Side-chain swaps in a nanobody against serine acetyltransferase

Target, serine acetyltransferase from Enterobacteriaceae: MLKKNAYDFLIRCLSDEVIRSPRPFSWFKTIHCGLKCADRRFYFWYRIWGYIYKTNTGFIHKFSMKRLNRLNHQYAIDIAPDAVIGEGFRIRHFPGIVIRPGCIIGKKVVLRQNTTIGSKTFNGEGTVIIGDHVDIGANSFILGDINIGSNVTIGAMSFIDKDIPDNHTVYTVKSNKTYLTKNMDNQQSAISNQQSAITTII

Starting binder, a 118-residue nanobody: QVQLVESGGGLVQPGGSLRLSCVASGFTSTDTYDNWFRQAPGKEREFVAGVYEAVGSRYYADSVKGRFTVSRDDAKNTVYLQMNSLKPEDTGVYYCKRYDFEEKKTLWGQGTQVTVSS

Here is the predicted structure of the unmutated complex.
């Protein structure tokens, strides 16, 4: 049951991410695109090794984990082997994506650079569940034990630690604090009193 | 009326085995992510195991890998946790948790006590 479902999931992922066509699935075309097309290569290897990782034990499992770790290093990302990302996802810019173990992410998600998804705790406890068709802006943090719905847009540089219902746009409000640099002694006291994450230019 | 009911807890000696059951009722979807959590006295609730049957994925906390097995029987709408080689540190109240991707809601069970006593 689980192994058959894992294979069916692999085929849906490869169809949406590597072939990118409504035509019937073909291993020949998939291998050709995955090896020849630079923009498909990450998805091809990520899905193949992910399948092997979850359907095998012993040496083959450990070998697949090493392959996934190498893939992470090649693309400057850190996607846990135990994370689930639904078919049709797209990474617009690779560097700095972090997805912790136990995250469940739906179909057609768009990911961008420097985005962290996972538990607030060091040991990766807590579950982030994200629905389908979620567009995540760059440099965003989605942390905690939370549920994010489908058809959600998350603005760039957002900190998300609460549930978001379907069909919403969410962003974190940003503001600048501006002050004259010449009087540094008084300036340090004012910054400390506000505690905000102030860009200190000295 | 949707609910999750755990059963199969009890007292067992170290090295023994237990099989927990989580019976789901009132759910119409099979697209669910099913989890087991546990809470020892004086500690925070911690993840134990999970199964996402629709994509063929299973998850285990490092402390239980190789000893525990999570599974699901769709005909009985029941999630199982087979616990082997039990240790005193496995003692706690075990909860099942279900997220239903169609209804977009999370439900917790009431818990079942597991005691591993030397």
């Amino acid at each position: 049951m689980l192994k058959k479902n894992a294979y069916d999931f692999l085929i849906r992922c490869l169809s949406d991410e590597v072939i990118r066509s409504p035509r019937p699935f073909s291993w020949f075309k998939t291998i050709h695109c995955g090896l020849k097309c630079a923009d498909r290569r990450f998805y091809f290897w990520y899905r193949i090794w992910g399948y092997i990782y979850k359907t095998n034990t012993g040496f083959i499992h450990k070998f697949s984990m090493k392959r996934l770790n190498r893939l992470n290093h090649q693309y400057a990302i850190d996607i846990a082997p135990d994370a689930v990302i639904g078919e049709g996802f797209r990474i617009r810019h690779f560097p700095g994506i972090v997805i912790r173990p136990g995250c469940i992410i739906g179909k057609k998600v768009v990911l961008r650079q420097n985005t962290t998804i996972g538990s607030k705790t060091f040991n990766g406890e807590g579950t982030v569940i994200i629905g389908d068709h979620v567009d995540i802006g760059a440099n965003s943090f989605i942390l905690g034990d939370i549920n994010i719905g489908s058809n959600v847009t998350i603005g760039a540089m957002s900190f998300i630690d609460k549930d978001i219902p379907d069909n919403h746009t969410v962003y974190t409000v940003k503001s600048n604090k501006t002050y004259l640099t010449k009087n540094m002694d008084n300036q340090q006291s004012a910054i400390s009193n506000q505690q905000s994450a102030i860009t200190t230019i000295i | 009326q949707v609910q999750l009911v755990e059963s199969g807890g009890g007292l067992v000696q170290p090295g023994g085995s237990l099989r927990l059951s989580c019976v789901a009722s009132g759910f119409t979807s099979t697209d669910t992510y099913d989890n087991w959590f546990r809470q020892a006295p004086g500690k925070e609730r911690e993840f134990v195991a999970g199964v996402y049957e629709a994509v063929g994925s299973r998850y285990y906390a490092d402390s239980v890998k190789g000893r525990f097995t999570v599974s699901r029987d769709d005909a009985k709408n029941t999630v199982y946790l087979q616990m082997n080689s039990l240790k005193p540190e496995d003692t706690g109240v075990y909860y099942c948790k279900r997220y239903d991707f169609e209804e977009k809601k999370t439900l917790w069970g009431q818990g079942t006590q597991v005691t591993v006593s030397s």

The target site spans helix residues (Asn5, Ala6, Phe9, Lys54), loop residues (Asp82, Val84, Gly102, Ile104, Asp145) and strand residues (Thr127, Ile129, Asn147). Numbering is sequential along each chain, not by an antibody scheme. All structures and binding effects here are computed and await experimental confirmation.

Each variant is compared with the baseline, the best design so far. Swapped residues belong to the binder, and the partners they touch belong to the target.

1. Problem: Tyr52 in CDR2 packs on Ile104. Does binding survive Tyr52Asn intact? Solution: No, predicted binding weakens sharply, and no reliable pose emerges. A small polar amide probably cannot cover isoleucine as the ring does.

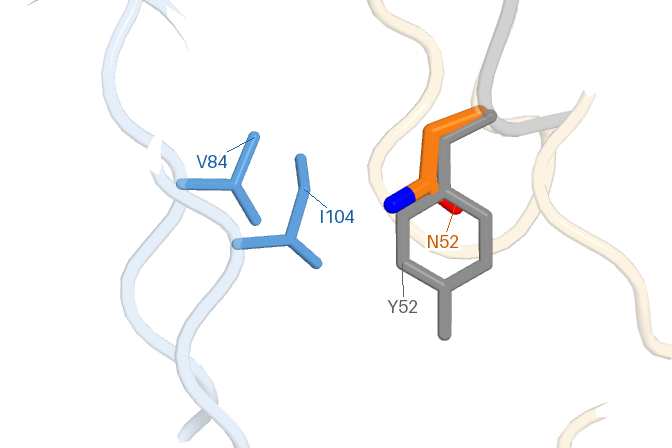
Tyr52Asn laid onto the baseline pose near Val84 and Ile104, with the old side chain gray, the new one orange and target residues blue. Dashes in these pictures mark polar contacts in a single prediction; the discussion ignores those that don't recur across predictions.

2. Problem: Tyr99 in CDR3 rests against Ile129 and Asn147. Suppose Tyr99Pro were introduced: what would happen? Solution: Binding is predicted to fall steeply, leaving the placement uncertain. Proline removes the aromatic surface and may also distort the backbone.

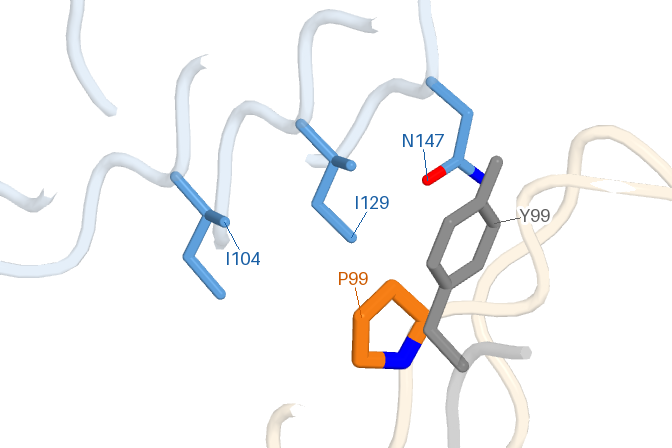
Tyr99Pro with target Ile104, Ile129 and Asn147.

3. Problem: Ala54 in CDR2 grazes Asn5 and Arg12, while Tyr99 covers Ile129 and Asn147. Could Ala54Trp/Tyr99Ile tighten the hold? Solution: No, the modelled hold is much looser, without a dependable pose. Crowding by tryptophan, loss of the tyrosine ring, or both could be responsible.

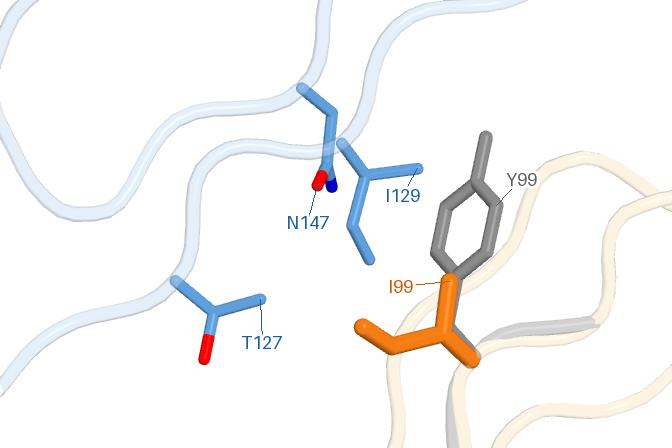
Tyr99Ile laid onto the baseline pose near target Thr127, Ile129 and Asn147.

4. Problem: Tyr52 touches Ile104, and Phe101 in CDR3 touches Ile104 and Ile129. Could Tyr52Trp/Phe101Tyr boost binding? Solution: No, predicted binding drops greatly, and the binder finds no convincing position. Extra bulk or a new hydroxyl may fit this hydrophobic patch poorly, but the effects cannot be separated.

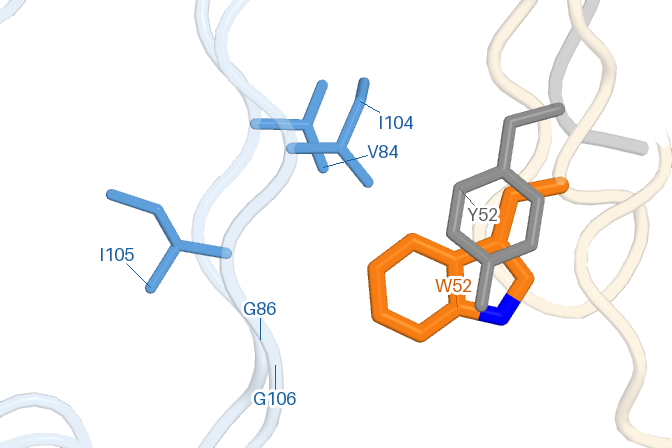
Tyr52Trp with target Val84, Ile104 and their neighbours.

5. Problem: Arg58 in CDR2 packs on Leu2. Is Arg58Asp a gain-of-affinity swap? Solution: Yes, predicted affinity improves, and this becomes the baseline. Aspartate only brushes Leu2, so contacts do not explain the gain. Negative charge may better suit the target's N-terminus, which carries Lys3 and Lys4.

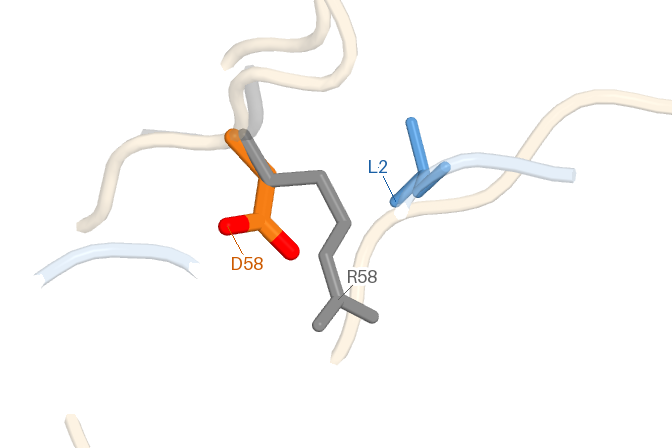
Arg58Asp with target Leu2.

6. Problem: Gly56 in CDR2 skims Leu2, Asn5, Ala6 and Lys54, while Glu102 in CDR3 has no lasting partner. Does binding survive Gly56Asp/Glu102Ser intact? Solution: Yes, and it is predicted to improve, so both swaps join the baseline. Asp56 packs on Lys3, Asn5 and Ala6 and hydrogen-bonds to the backbone of the last two, plausibly capping the start of a helix. Ser102 remains unengaged. Binder Tyr33 gains a hydrogen bond to the Gly102 backbone, while binder Val55 and Ser57 lose theirs to Lys54. Neither swap can be credited alone.

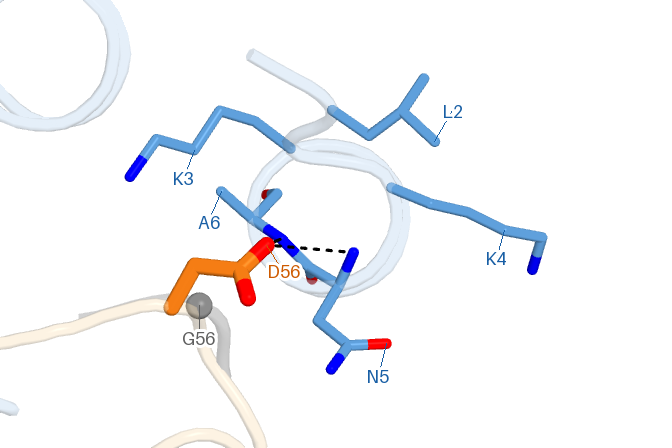
Gly56Asp with target Leu2 through Ala6.

7. Problem: Thr106 in CDR3 hydrogen-bonds to Asn147. What would Thr106Ser do? Solution: Predicted binding is far weaker, with no trustworthy pose. Serine keeps the hydroxyl, so threonine's methyl may help orient that group or steady the loop.

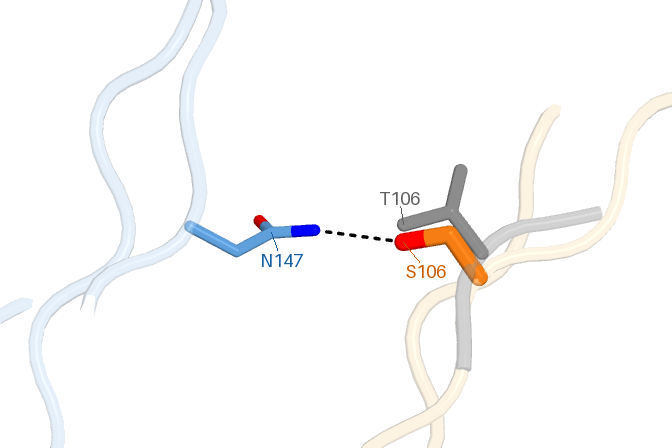
Thr106Ser with target Asn147.

8. Problem: Asp56 touches Lys3 and bonds to the backbone of Asn5 and Ala6. Could Asp56Gln give a tighter hold? Solution: No, the computed hold loosens greatly and the pose becomes uncertain. Longer and uncharged, glutamine is probably a poorer partner for a helix's exposed backbone NH groups.

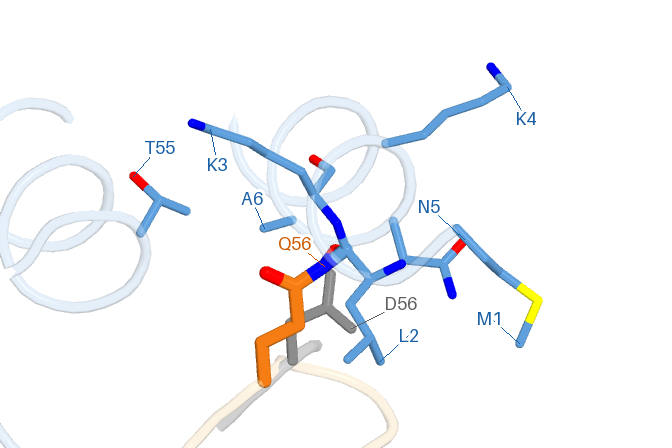
Asp56Gln with target Met1 through Ala6 and Thr55.

9. Problem: Tyr33 in CDR1 bonds to the Gly102 backbone and packs on Ile104, Thr127 and Ile129. Could Tyr33Ser strengthen binding? Solution: No, a large loss is predicted, with no settled pose. Serine likely lacks both the reach for that bond and the surface for packing.

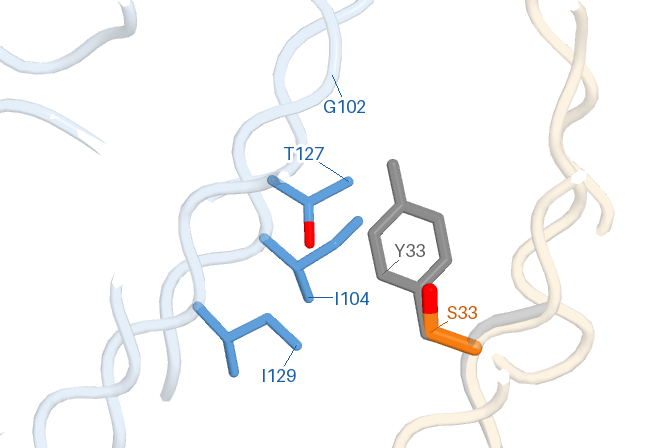
Tyr33Ser laid onto the baseline pose near target Gly102, Ile104, Thr127 and Ile129.

10. Problem: Val55 in CDR2 sits against Phe9 and Val84. Does Val55Thr raise affinity? Solution: No, predicted affinity falls sharply. Threonine keeps both contacts, and its backbone and binder Ser57 regain hydrogen bonds to Lys54, though binder Lys104 stops packing on Asp166. These changes hardly explain the drop; placing a hydroxyl among hydrophobic side chains may be the cost.

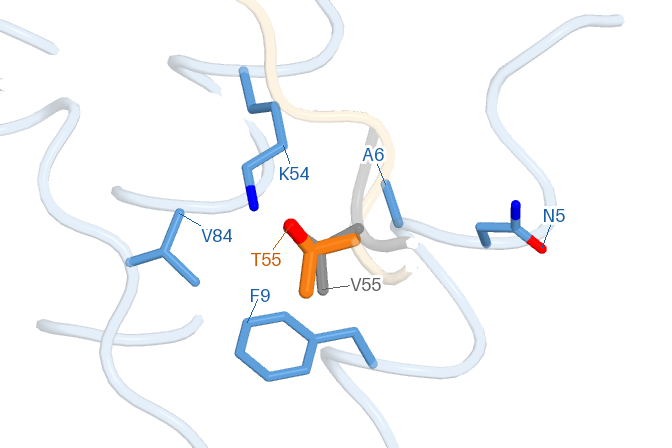
Val55Thr with target Phe9, Lys54 and Val84.

11. Problem: Tyr59 in CDR2 now lies against Asp82 and Gly102. Does binding survive Tyr59Met intact? Solution: Yes, predicted binding improves, and Met59 enters the baseline. It packs on Asp82, Ala83, Val84 and Ile104, suggesting that a flexible hydrophobic chain follows this surface better than a rigid ring. Binder Phe47 gains packing on Pro101 and Gly102, although binder Phe101 loses Ile104.

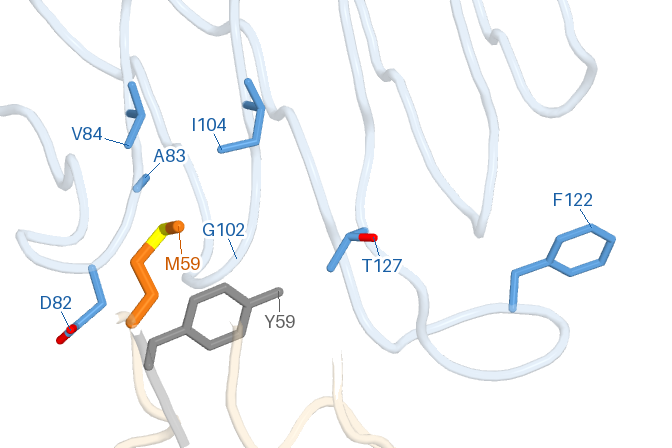
Tyr59Met with target Asp82, Ala83, Val84, Gly102 and Ile104.

12. Problem: Tyr33 bonds to the Gly102 backbone and covers Gly102, Ile104 and Ile129. Suppose Tyr33Arg were introduced: how would binding respond? Solution: It is expected to weaken greatly, and no reliable pose is found. Arginine has reach, but probably substitutes poorly for a neutral ring between isoleucines.

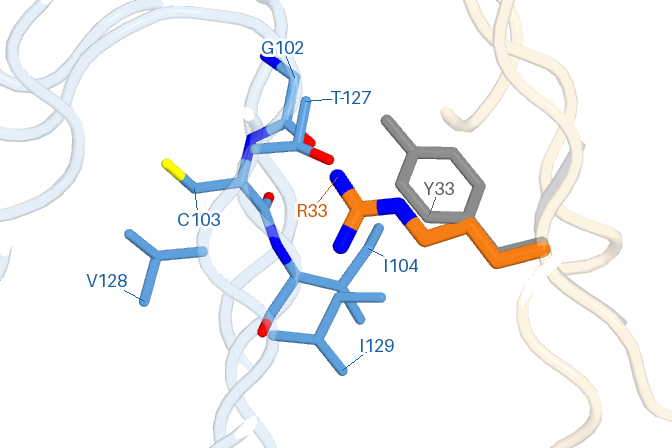
Tyr33Arg laid onto the baseline pose near target Gly102, Ile104, Thr127 and Ile129.

13. Problem: Ser57 in CDR2 touches Lys54. Could Ser57Asn tighten the hold? Solution: No, the modelled hold is looser. Asparagine keeps Lys54, adds Val84 and bonds to the Asp82 backbone, while binder Met59 trades Ala83 for Gly102. The larger side chain may nudge methionine from a better fit.

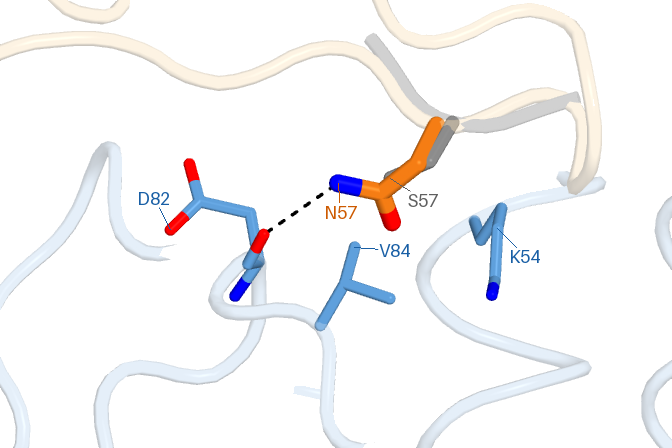
Ser57Asn with target Lys54, Asp82 and Val84.

14. Problem: Lys97 in CDR3 hydrogen-bonds to Thr127 and forms a salt bridge with Asp145. Could Lys97Glu boost binding? Solution: No, predicted binding falls steeply, with no credible placement. Reversing the charge likely turns attraction to Asp145 into repulsion.

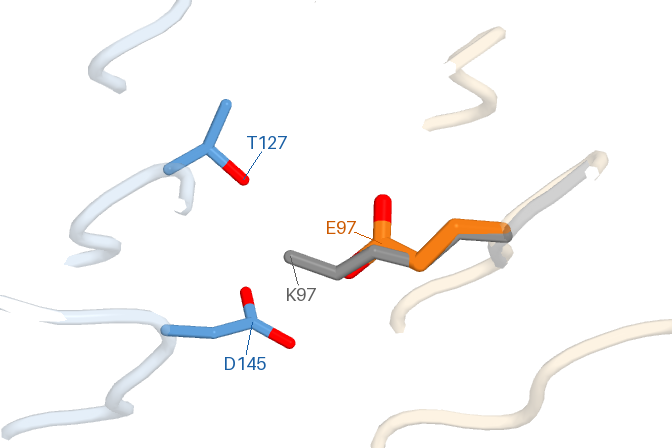
Lys97Glu laid onto the baseline pose near target Thr127 and Asp145.

15. Problem: Tyr33 engages Gly102, Ile104 and Ile129, while Lys97 engages Thr127 and Asp145. Is Tyr33Ile/Lys97Ser a gain-of-affinity pair? Solution: No, computed affinity is far lower and the pose is unresolved. Isoleucine offers no side-chain hydrogen bond and serine no salt bridge; either loss could matter.

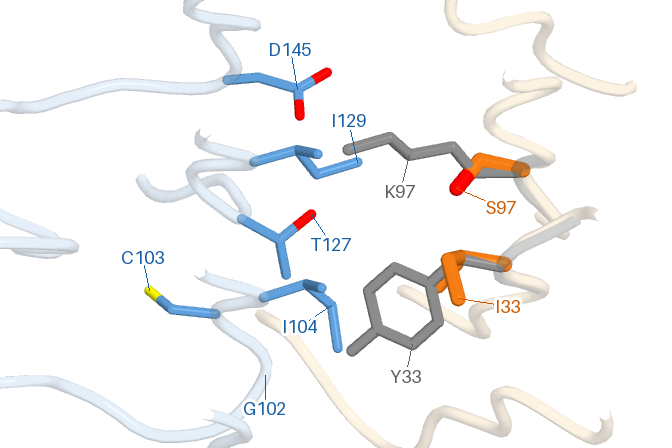
Tyr33Ile/Lys97Ser laid onto the baseline pose near target Gly102, Ile104, Thr127, Ile129 and Asp145.

16. Problem: Tyr52 packs on Val84 and Ile104, and Tyr99 on Ile129 and Asn147. Does binding survive Tyr52Trp/Tyr99Asn intact? Solution: No, it weakens greatly in the prediction. Trp52 keeps both partners, but Asn99 only grazes Ile129. The pose shifts, and binder Tyr33 loses Gly102. Losing the ring at 99 is a plausible cause, though tryptophan may contribute.

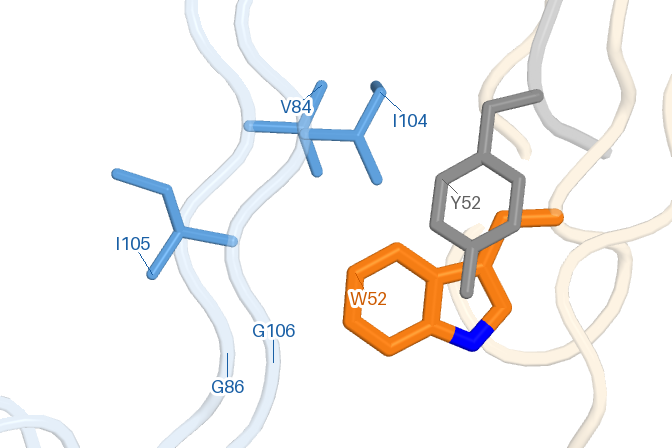
Tyr52Trp with target Val84, Ile104 and their neighbours.

17. Problem: Asp56 packs on Lys3, Asn5 and Ala6 and bonds to the Lys4, Asn5 and Ala6 backbone and the Asn5 side chain. What would Asp56Leu do? Solution: Predicted binding is much weaker. Leucine touches Leu2, Lys3 and Ala6 but makes none of those bonds. As with glutamine, the helix seems to miss its short, charged cap.

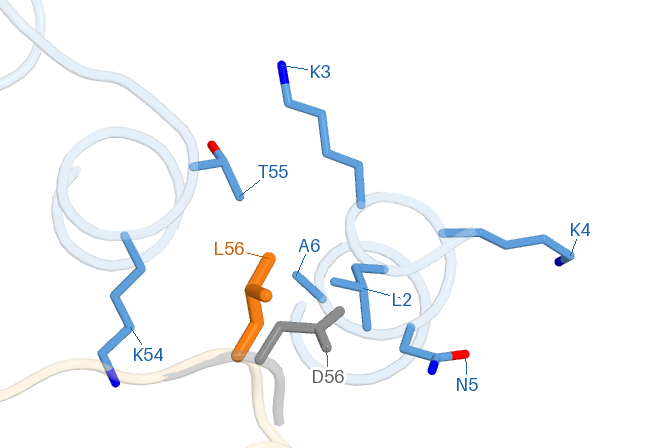
Asp56Leu with target Leu2 through Ala6, Lys54 and Thr55.

The best design is variant 11, carrying Gly56Asp/Arg58Asp/Tyr59Met/Glu102Ser. It is predicted to bind far better than the start, with a confidently modelled interface.

Final binder: QVQLVESGGGLVQPGGSLRLSCVASGFTSTDTYDNWFRQAPGKEREFVAGVYEAVDSDMYADSVKGRFTVSRDDAKNTVYLQMNSLKPEDTGVYYCKRYDFSEKKTLWGQGTQVTVSS

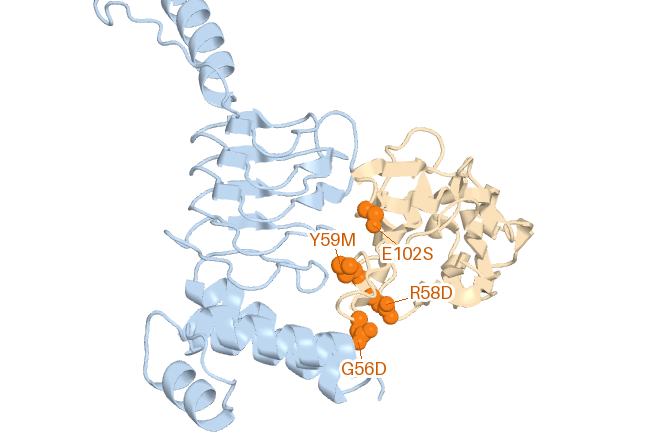
The final complex, with the target pale blue, the binder pale orange and side chains differing from the start as orange spheres.

The predictions favor a binder that covers the target's hydrophobic surface of Phe9, Val84, Ile104 and Ile129 with tyrosines at 33, 52 and 99, valine at 55 and flexible methionine at 59. Phe101 also covers Ile129, though it is never tested alone. Around this surface, they favor precise polar partners: binder Asp56 at the start of the target's helix, Lys97 opposite Asp145, Thr106 at Asn147, and the Tyr33 hydroxyl at the Gly102 backbone. They also prefer aspartate to arginine at binder position 58, and small serine to asparagine at 57.

The predictions argue against stripping the tyrosine rings, adding polarity at 55, reversing the charge at 97, or replacing Asp56 with a longer or nonpolar side chain. Even conservative swaps can be costly here, and extra contacts alone do not ensure better predicted binding.